Student: The target is a protease complex subunit PrcB family protein from Thermoactinomycetaceae, and its site consists of strands and adjoining loops. The binder is a nanobody, numbered sequentially rather than by an antibody scheme.

Target: MSSQRQRSFEPKFRIISLKEQKKLPLSVTEWVHERKTVRGVSEYRRNKYSYLMISLGSRPNPGYRLELVKVETGRKETAVFVEEKFPLPGRMYPQVVVYPYLLAEVRGPVQVCLIRPDQSVVPFS

Starting binder: QVQLVESGGGLVQAGGSLRLSCAASGSISSVEARGWYRQAPGKQRELVAAILKFGLIVYADSVKGRFTLSRDNAKNTVYLQMNSLKPEDTAVYYCNVGTKEEYWGQGTQVTVSS

The two are predicted to dock like this:
Amino acid sequence: MSSQRQRSFEPKFRIISLKEQKKLPLSVTEWVHERKTVRGVSEYRRNKYSYLMISLGSRPNPGYRLELVKVETGRKETAVFVEEKFPLPGRMYPQVVVYPYLLAEVRGPVQVCLIRPDQSVVPFS
Amino acid sequence: QVQLVESGGGLVQAGGSLRLSCAASGSISSVEARGWYRQAPGKQRELVAAILKFGLIVYADSVKGRFTLSRDNAKNTVYLQMNSLKPEDTAVYYCNVGTKEEYWGQGTQVTVSS
Repeated sequence: MSSQRQRSFEPKFRIISLKEQKKLPLSVTEWVHERKTVRGVSEYRRNKYSYLMISLGSRPNPGYRLELVKVETGRKETAVFVEEKFPLPGRMYPQVVVYPYLLAEVRGPVQVCLIRPDQSVVPFS
Repeated sequence: QVQLVESGGGLVQAGGSLRLSCAASGSISSVEARGWYRQAPGKQRELVAAILKFGLIVYADSVKGRFTLSRDNAKNTVYLQMNSLKPEDTAVYYCNVGTKEEYWGQGTQVTVSS
């Protein structure tokens, strides 16, 4: 073992990209598909970590998006800040319902906060 | 049965300081967060600062560097030191304790004149 190892810790919060999501076990991908339809924060527990999903629920068109803004990590917990992006004024969008969400691997408690368009912050609900 | 008593609000000129206090009476179990929210007229209530269960302190970006949240566990009290106050900080400030249930103070007015 090297005394120069600089990453012997596991991150408390890590976004799972869409590419990586395609490689997740079927049970997880089915959970994502079902739960993304309900606005809120959902957790799928594993032994040493959880999958955390932050979902807007159903939205009427692809102009609605959910974006990660920042993550603040403490010793035993994490605060995650997200922002909803809205359709651009005057742009046409397909009339297709979407379910915008973020999926992450998490270790320990997470509090999710929403940054509103006026830049105010509230607990995500 | 938790009661939250706020104090320290008032009128102050821009650039000034105020210190808000929130004392909790009664027994609080399973605290997830403690802190302060504010609500300006015609706006929704928003987070100002909170101490999470294990000590992480989060601030709204608009107050970061100017406001400091602290606590005194022996007195069951949280404090919000507000420095470099701006007219935009004018609001009713509410103490909050987040558990399975939410507990709110009565609110204390902070008015910052230009």

Tutor: Every structure and binding change here comes from computed predictions, not measurements. Each round makes replacements in the parent, the best binder so far, and is compared with it.

Student: Round 1 combines V31I in CDR1 with F54G and G55D in CDR2. V31 has no consistent contact, F54 rests against target K76, E77 and P109, and both F54 and G55 make backbone hydrogen bonds to that E77. Should these go into affinity maturation?

Tutor: No; predicted binding falls sharply, with no reliable placement of the binder. Losing the ring or putting an acid near target E77 may hurt, but neither is isolated.

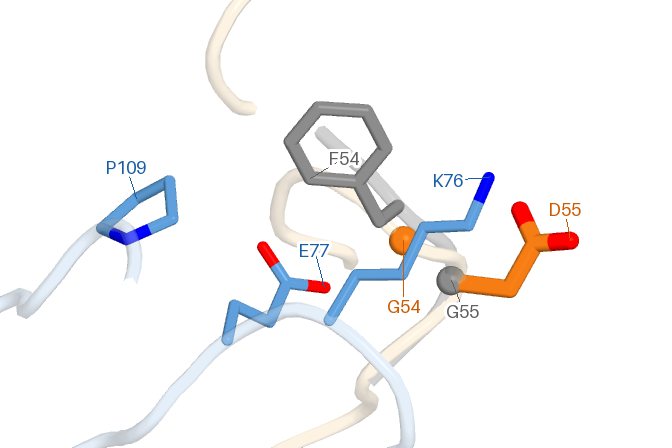
F54G and G55D on the parent's pose near target K76, E77 and P109, with old side chains gray, new ones orange and target residues blue. These views use one predicted model apiece and draw its polar contacts as dashes; the description keeps to bonds found in a majority of the models.

Student: CDR1's R34 has no regular target partner. Would you expect R34W to destabilise the complex?

Tutor: Yes, severely, and the model settles on no arrangement. The contacts don't explain why.

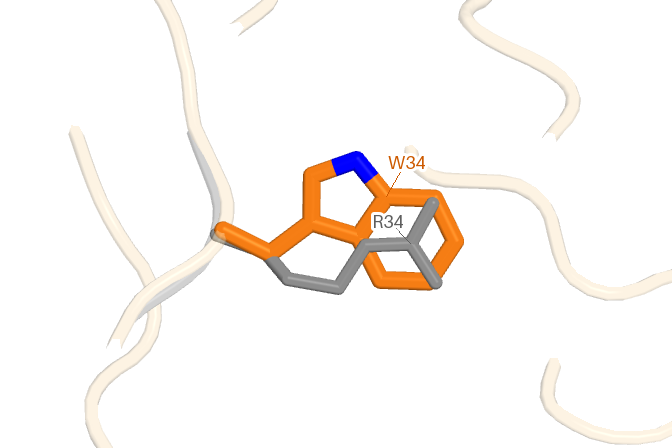
R34W on the parent's pose, with no target residue close enough to draw.

Student: CDR2's L52 lies against target E77, which G55 also holds. Does L52S with G55D raise, lower or preserve binding?

Tutor: It greatly lowers predicted binding and leaves the pose uncertain. Repulsion from target E77 is again plausible, as is lost leucine packing.

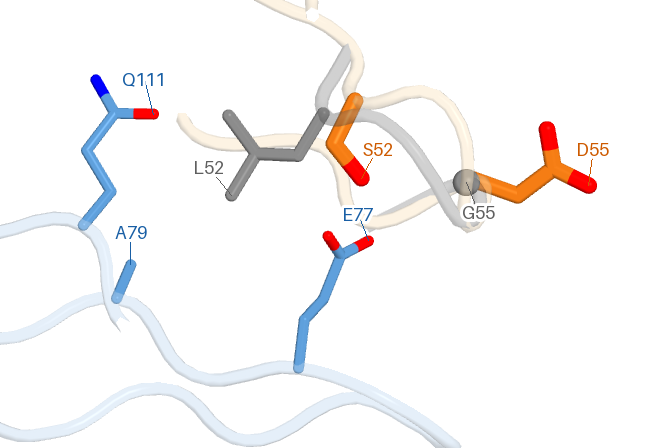
L52S and G55D on the parent's pose, near target E77, A79 and Q111.

Student: F54 meets target K76, E77 and P109, while I57 grazes target E72. Can I order F54L with I57E without losing binding?

Tutor: No, expect a steep drop, with no dependable pose. The missing ring or an acid near target E72 could be responsible.

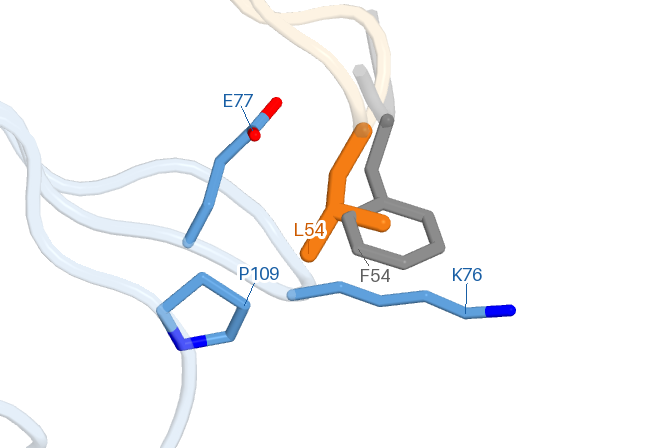
F54L on the parent's pose, beside target K76, E77 and P109.

Student: L56 nestles against target T73, G74, E77 and T78, with a backbone hydrogen bond to E77. Could L56G strengthen binding?

Tutor: No, modelled binding is far weaker and the placement unresolved. The leucine probably supplies an anchor that glycine cannot.

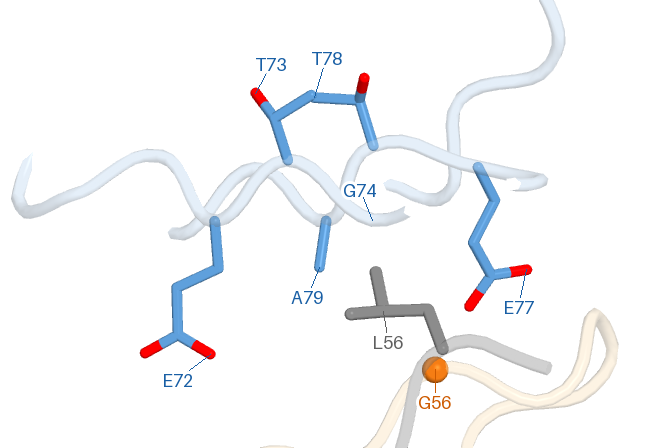
L56G among target T73, G74, E77 and T78.

Student: G55 has that backbone bond to target E77. Should G55S alone go forward?

Tutor: No; it is predicted to undermine binding, and no clear pose emerges. This spot may need glycine's small size or backbone freedom, which would also fit both G55D results.

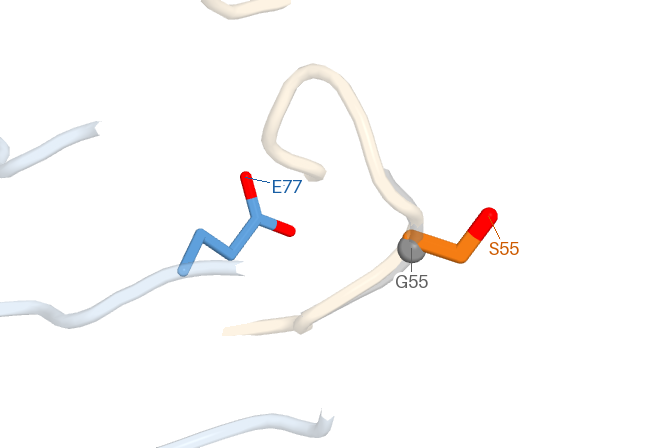
G55S beside target E77.

Student: In CDR3, neither G98 nor E102 consistently reaches the target. Would G98V with E102V destabilise the complex?

Tutor: No, the modelled complex is stabilised, and this becomes the parent. The binder shifts: V98 meets target V122 and P123, while V102 brushes target R116 and V122. Binder E32 gains contacts with target Q111 and P123, and binder Q44 releases target R116. Covering the nonpolar patch probably helps, though neither replacement earns the credit alone.

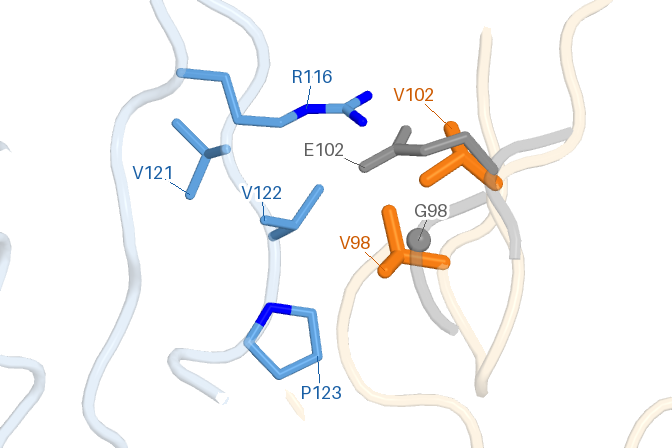
G98V and E102V near target R116, V122 and P123, with the old binder overlaid on the new pose.

Student: L52 now touches target C113, and V102 has those light contacts. What does L52I with V102F do to binding?

Tutor: It lowers it in the prediction. I52 adds target V121 and P123, and F102 presses against target R116 and V122. However, the binder loses hydrogen bonds to target Q111 and P117 and a salt bridge to target D118, which may outweigh the added packing.

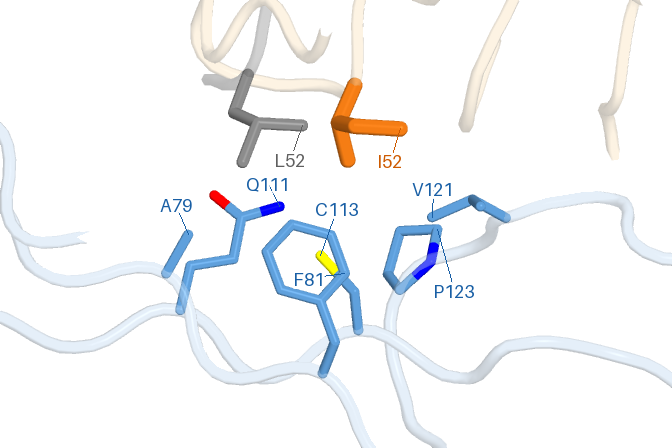
L52I near target C113, V121 and P123.

Student: F54 now contacts target E77, P109, V110 and Q111; L56 meets target E72, E77 and A79; V58 meets target E72 and F81. Can I safely order F54L, L56N and V58K together?

Tutor: No, computed binding drops heavily, without a trustworthy pose. Polar side chains at 56 and 58 may spoil the packing, though F54L could contribute.

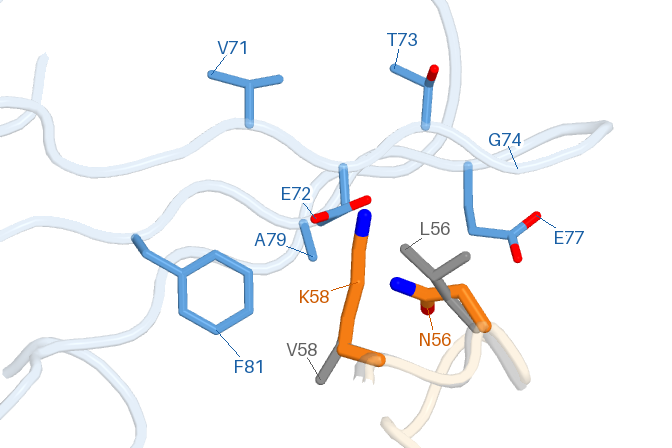
L56N and V58K on the parent's pose, near target E72, E77, A79 and F81.

Student: Could F54K alone boost binding, given that the ring lies against target E77 and P109 through Q111?

Tutor: Yes, predicted binding improves, so K54 joins the parent. It only skims target Q111, but the binder repositions, bringing its A33, Y37 and L47 against target V122, Q119 and V121, respectively. The gain may come from that rearrangement, and the ring appears dispensable in this parent.

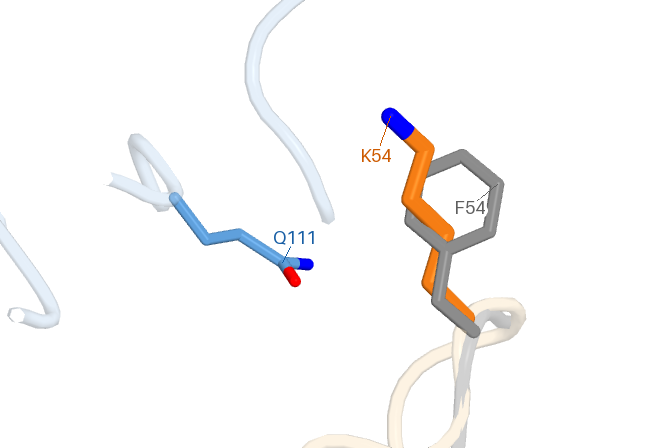
F54K near target Q111, with the old binder overlaid on the new pose.

Student: CDR1's E32 grazes target P123, and L52 sits against target C113 and V121 through P123. Should E32Q with L52F go into maturation?

Tutor: No; the pair weakens modelled binding. Q32 rests on target P123 and F52 on target Q111, C113 and P123, but binder A33 and Y37 lose their recent contacts. Perhaps the larger ring disturbs the fit.

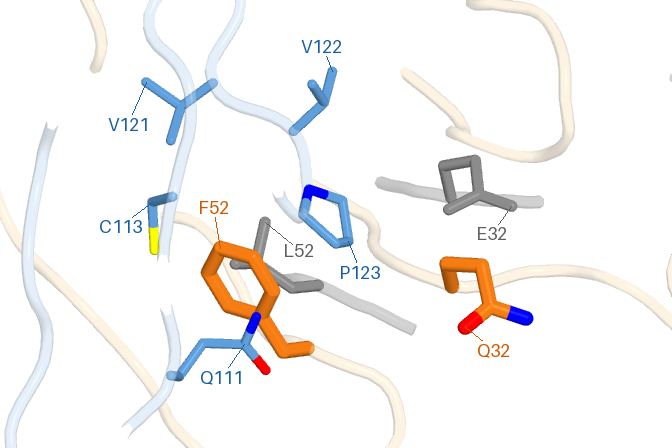
L52F and E32Q near target Q111, C113 and P123.

Student: A33 touches target V122, L56 touches target Q111, and V102 skims target R116, D118 and S120. Would A33V, L56S and V102E destabilise the complex?

Tutor: Yes, that is the prediction. In a shifted pose, V33 only brushes target V121 and P123, S56 hydrogen-bonds to target E77, and E102 forms a salt bridge with target R116. These polar bonds apparently fail to repay the lost packing.

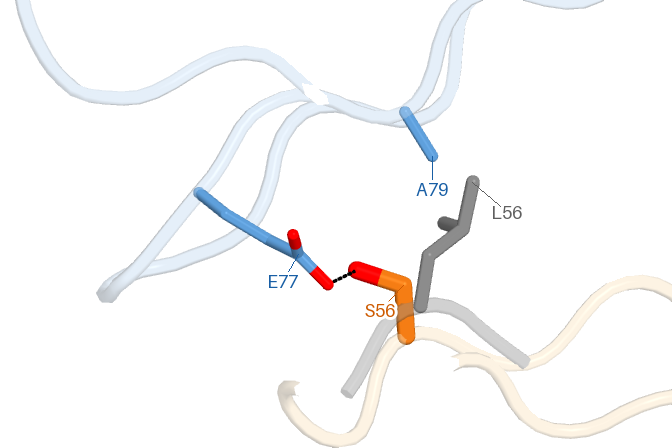
L56S near target E77 and A79, with the old binder overlaid on the new pose.

Student: With CDR1's A33 still against target V122, does A33L raise, lower or preserve binding?

Tutor: It raises predicted binding and is carried forward. The pose adjusts, and L33 spans target V121, V122 and P123. The longer hydrophobic side chain probably covers this nonpolar stretch more fully.

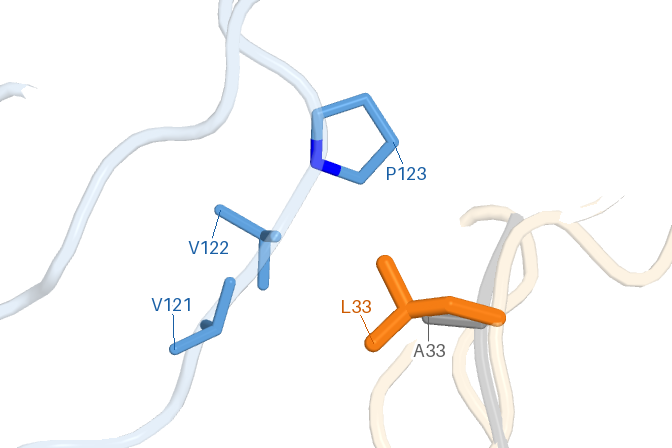
A33L beside target V121, V122 and P123, with the old binder overlaid on the new pose.

Student: E32 now leans on target P123. Can I order E32D without worry?

Tutor: Yes, binding is expected to hold about steady, though the parent keeps E32. D32 meets the same proline, suggesting the extra length matters little.

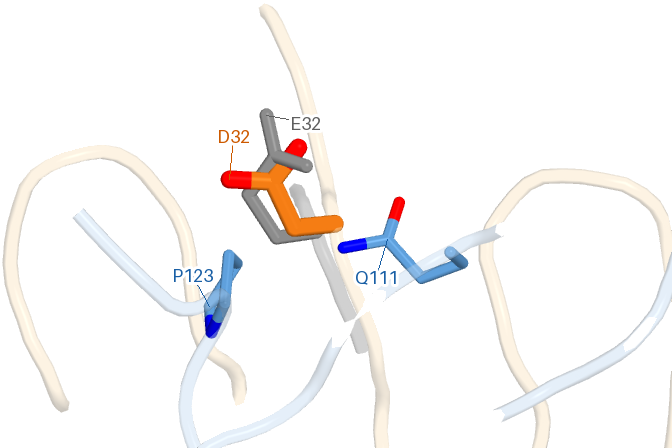
E32D near target Q111 and P123.

Student: E32 touches target P123, L33 covers target V121 through P123, and L56 meets target E72, E77 and A79. Could E32V, L33I and L56M strengthen binding?

Tutor: Yes, computed binding rises, making this the parent. V32 and M56 keep those partners, and I33 touches target V122 and P123. Binder L52 gains target C113, and binder K53 makes a backbone hydrogen bond to target Q111. Valine may suit the proline better than an acid, and flexible methionine may ease the fit, but their effects aren't separated.

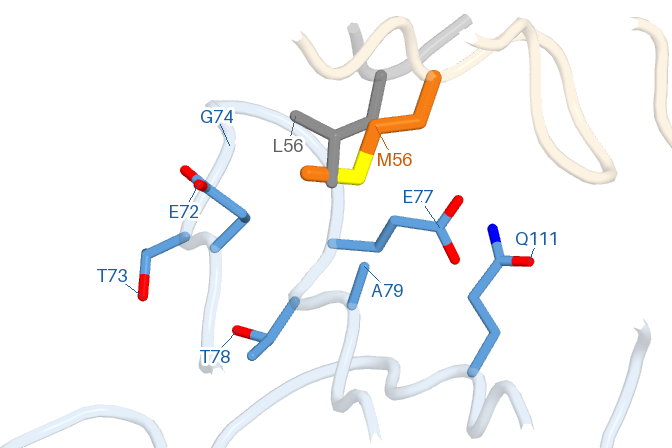
L56M near target E72, E77 and A79.

Student: I33 rests on target V122 and P123, and M56 on target E72, E77 and A79. Should I33L with M56P go forward?

Tutor: No; predicted binding suffers badly. L33 meets just target V121, P56 loses target E72, and the new L52 and K53 contacts disappear. Leucine served well at 33 earlier, so proline's backbone constraint is the likelier cause.

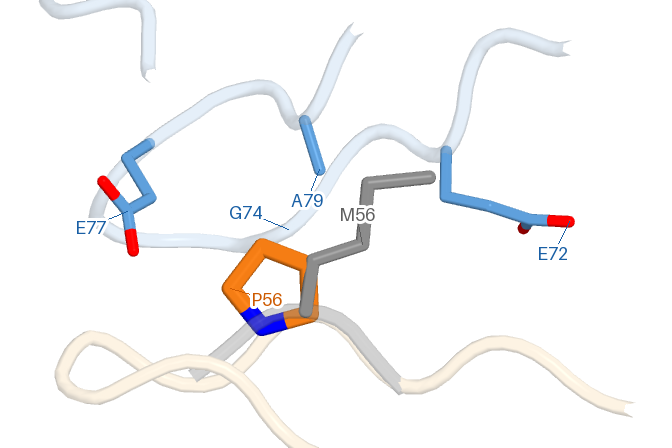
M56P near target E72, E77 and A79, with the old binder overlaid on the new pose.

Student: Which design comes out best overall?

Tutor: The one carrying E32V, A33I, F54K, L56M, G98V and E102V. It is predicted to bind far better than the start, with a confidently modelled interface.

Its sequence: QVQLVESGGGLVQAGGSLRLSCAASGSISSVVIRGWYRQAPGKQRELVAAILKKGMIVYADSVKGRFTLSRDNAKNTVYLQMNSLKPEDTAVYYCNVVTKEVYWGQGTQVTVSS

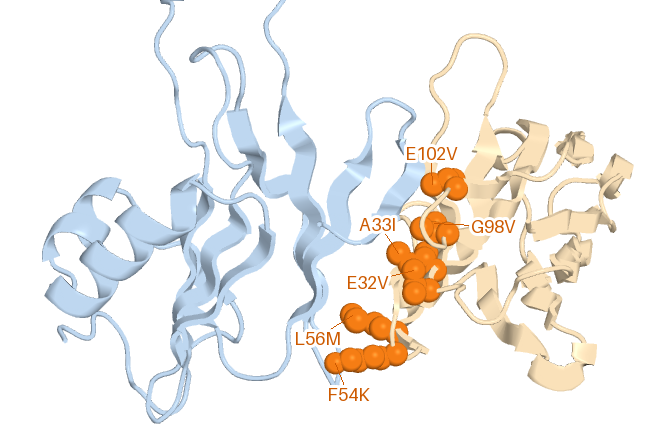
The final complex, with the target pale blue, the binder pale orange and side chains differing from the start as orange spheres.

Student: So what does this target want from a binder?

Tutor: The predictions favor aliphatic side chains at binder positions 32, 33 and 98, covering target V122 and P123. In CDR2, they favor L52 against target Q111 and C113, lysine over phenylalanine at 54, glycine at 55, and leucine or methionine at 56 against target E72, E77 and A79. Binder V58 adds packing on target F81. From the framework, Y37 hydrogen-bonds to target V121's backbone, while D61 and K64 form salt bridges with target K70 and E72, respectively.

They argue against R34W, G55S and L56G. Less certainly, since these came in combinations, they discourage replacing L52, adding charge at 55, 57 or 58, and putting proline or a small polar residue at 56.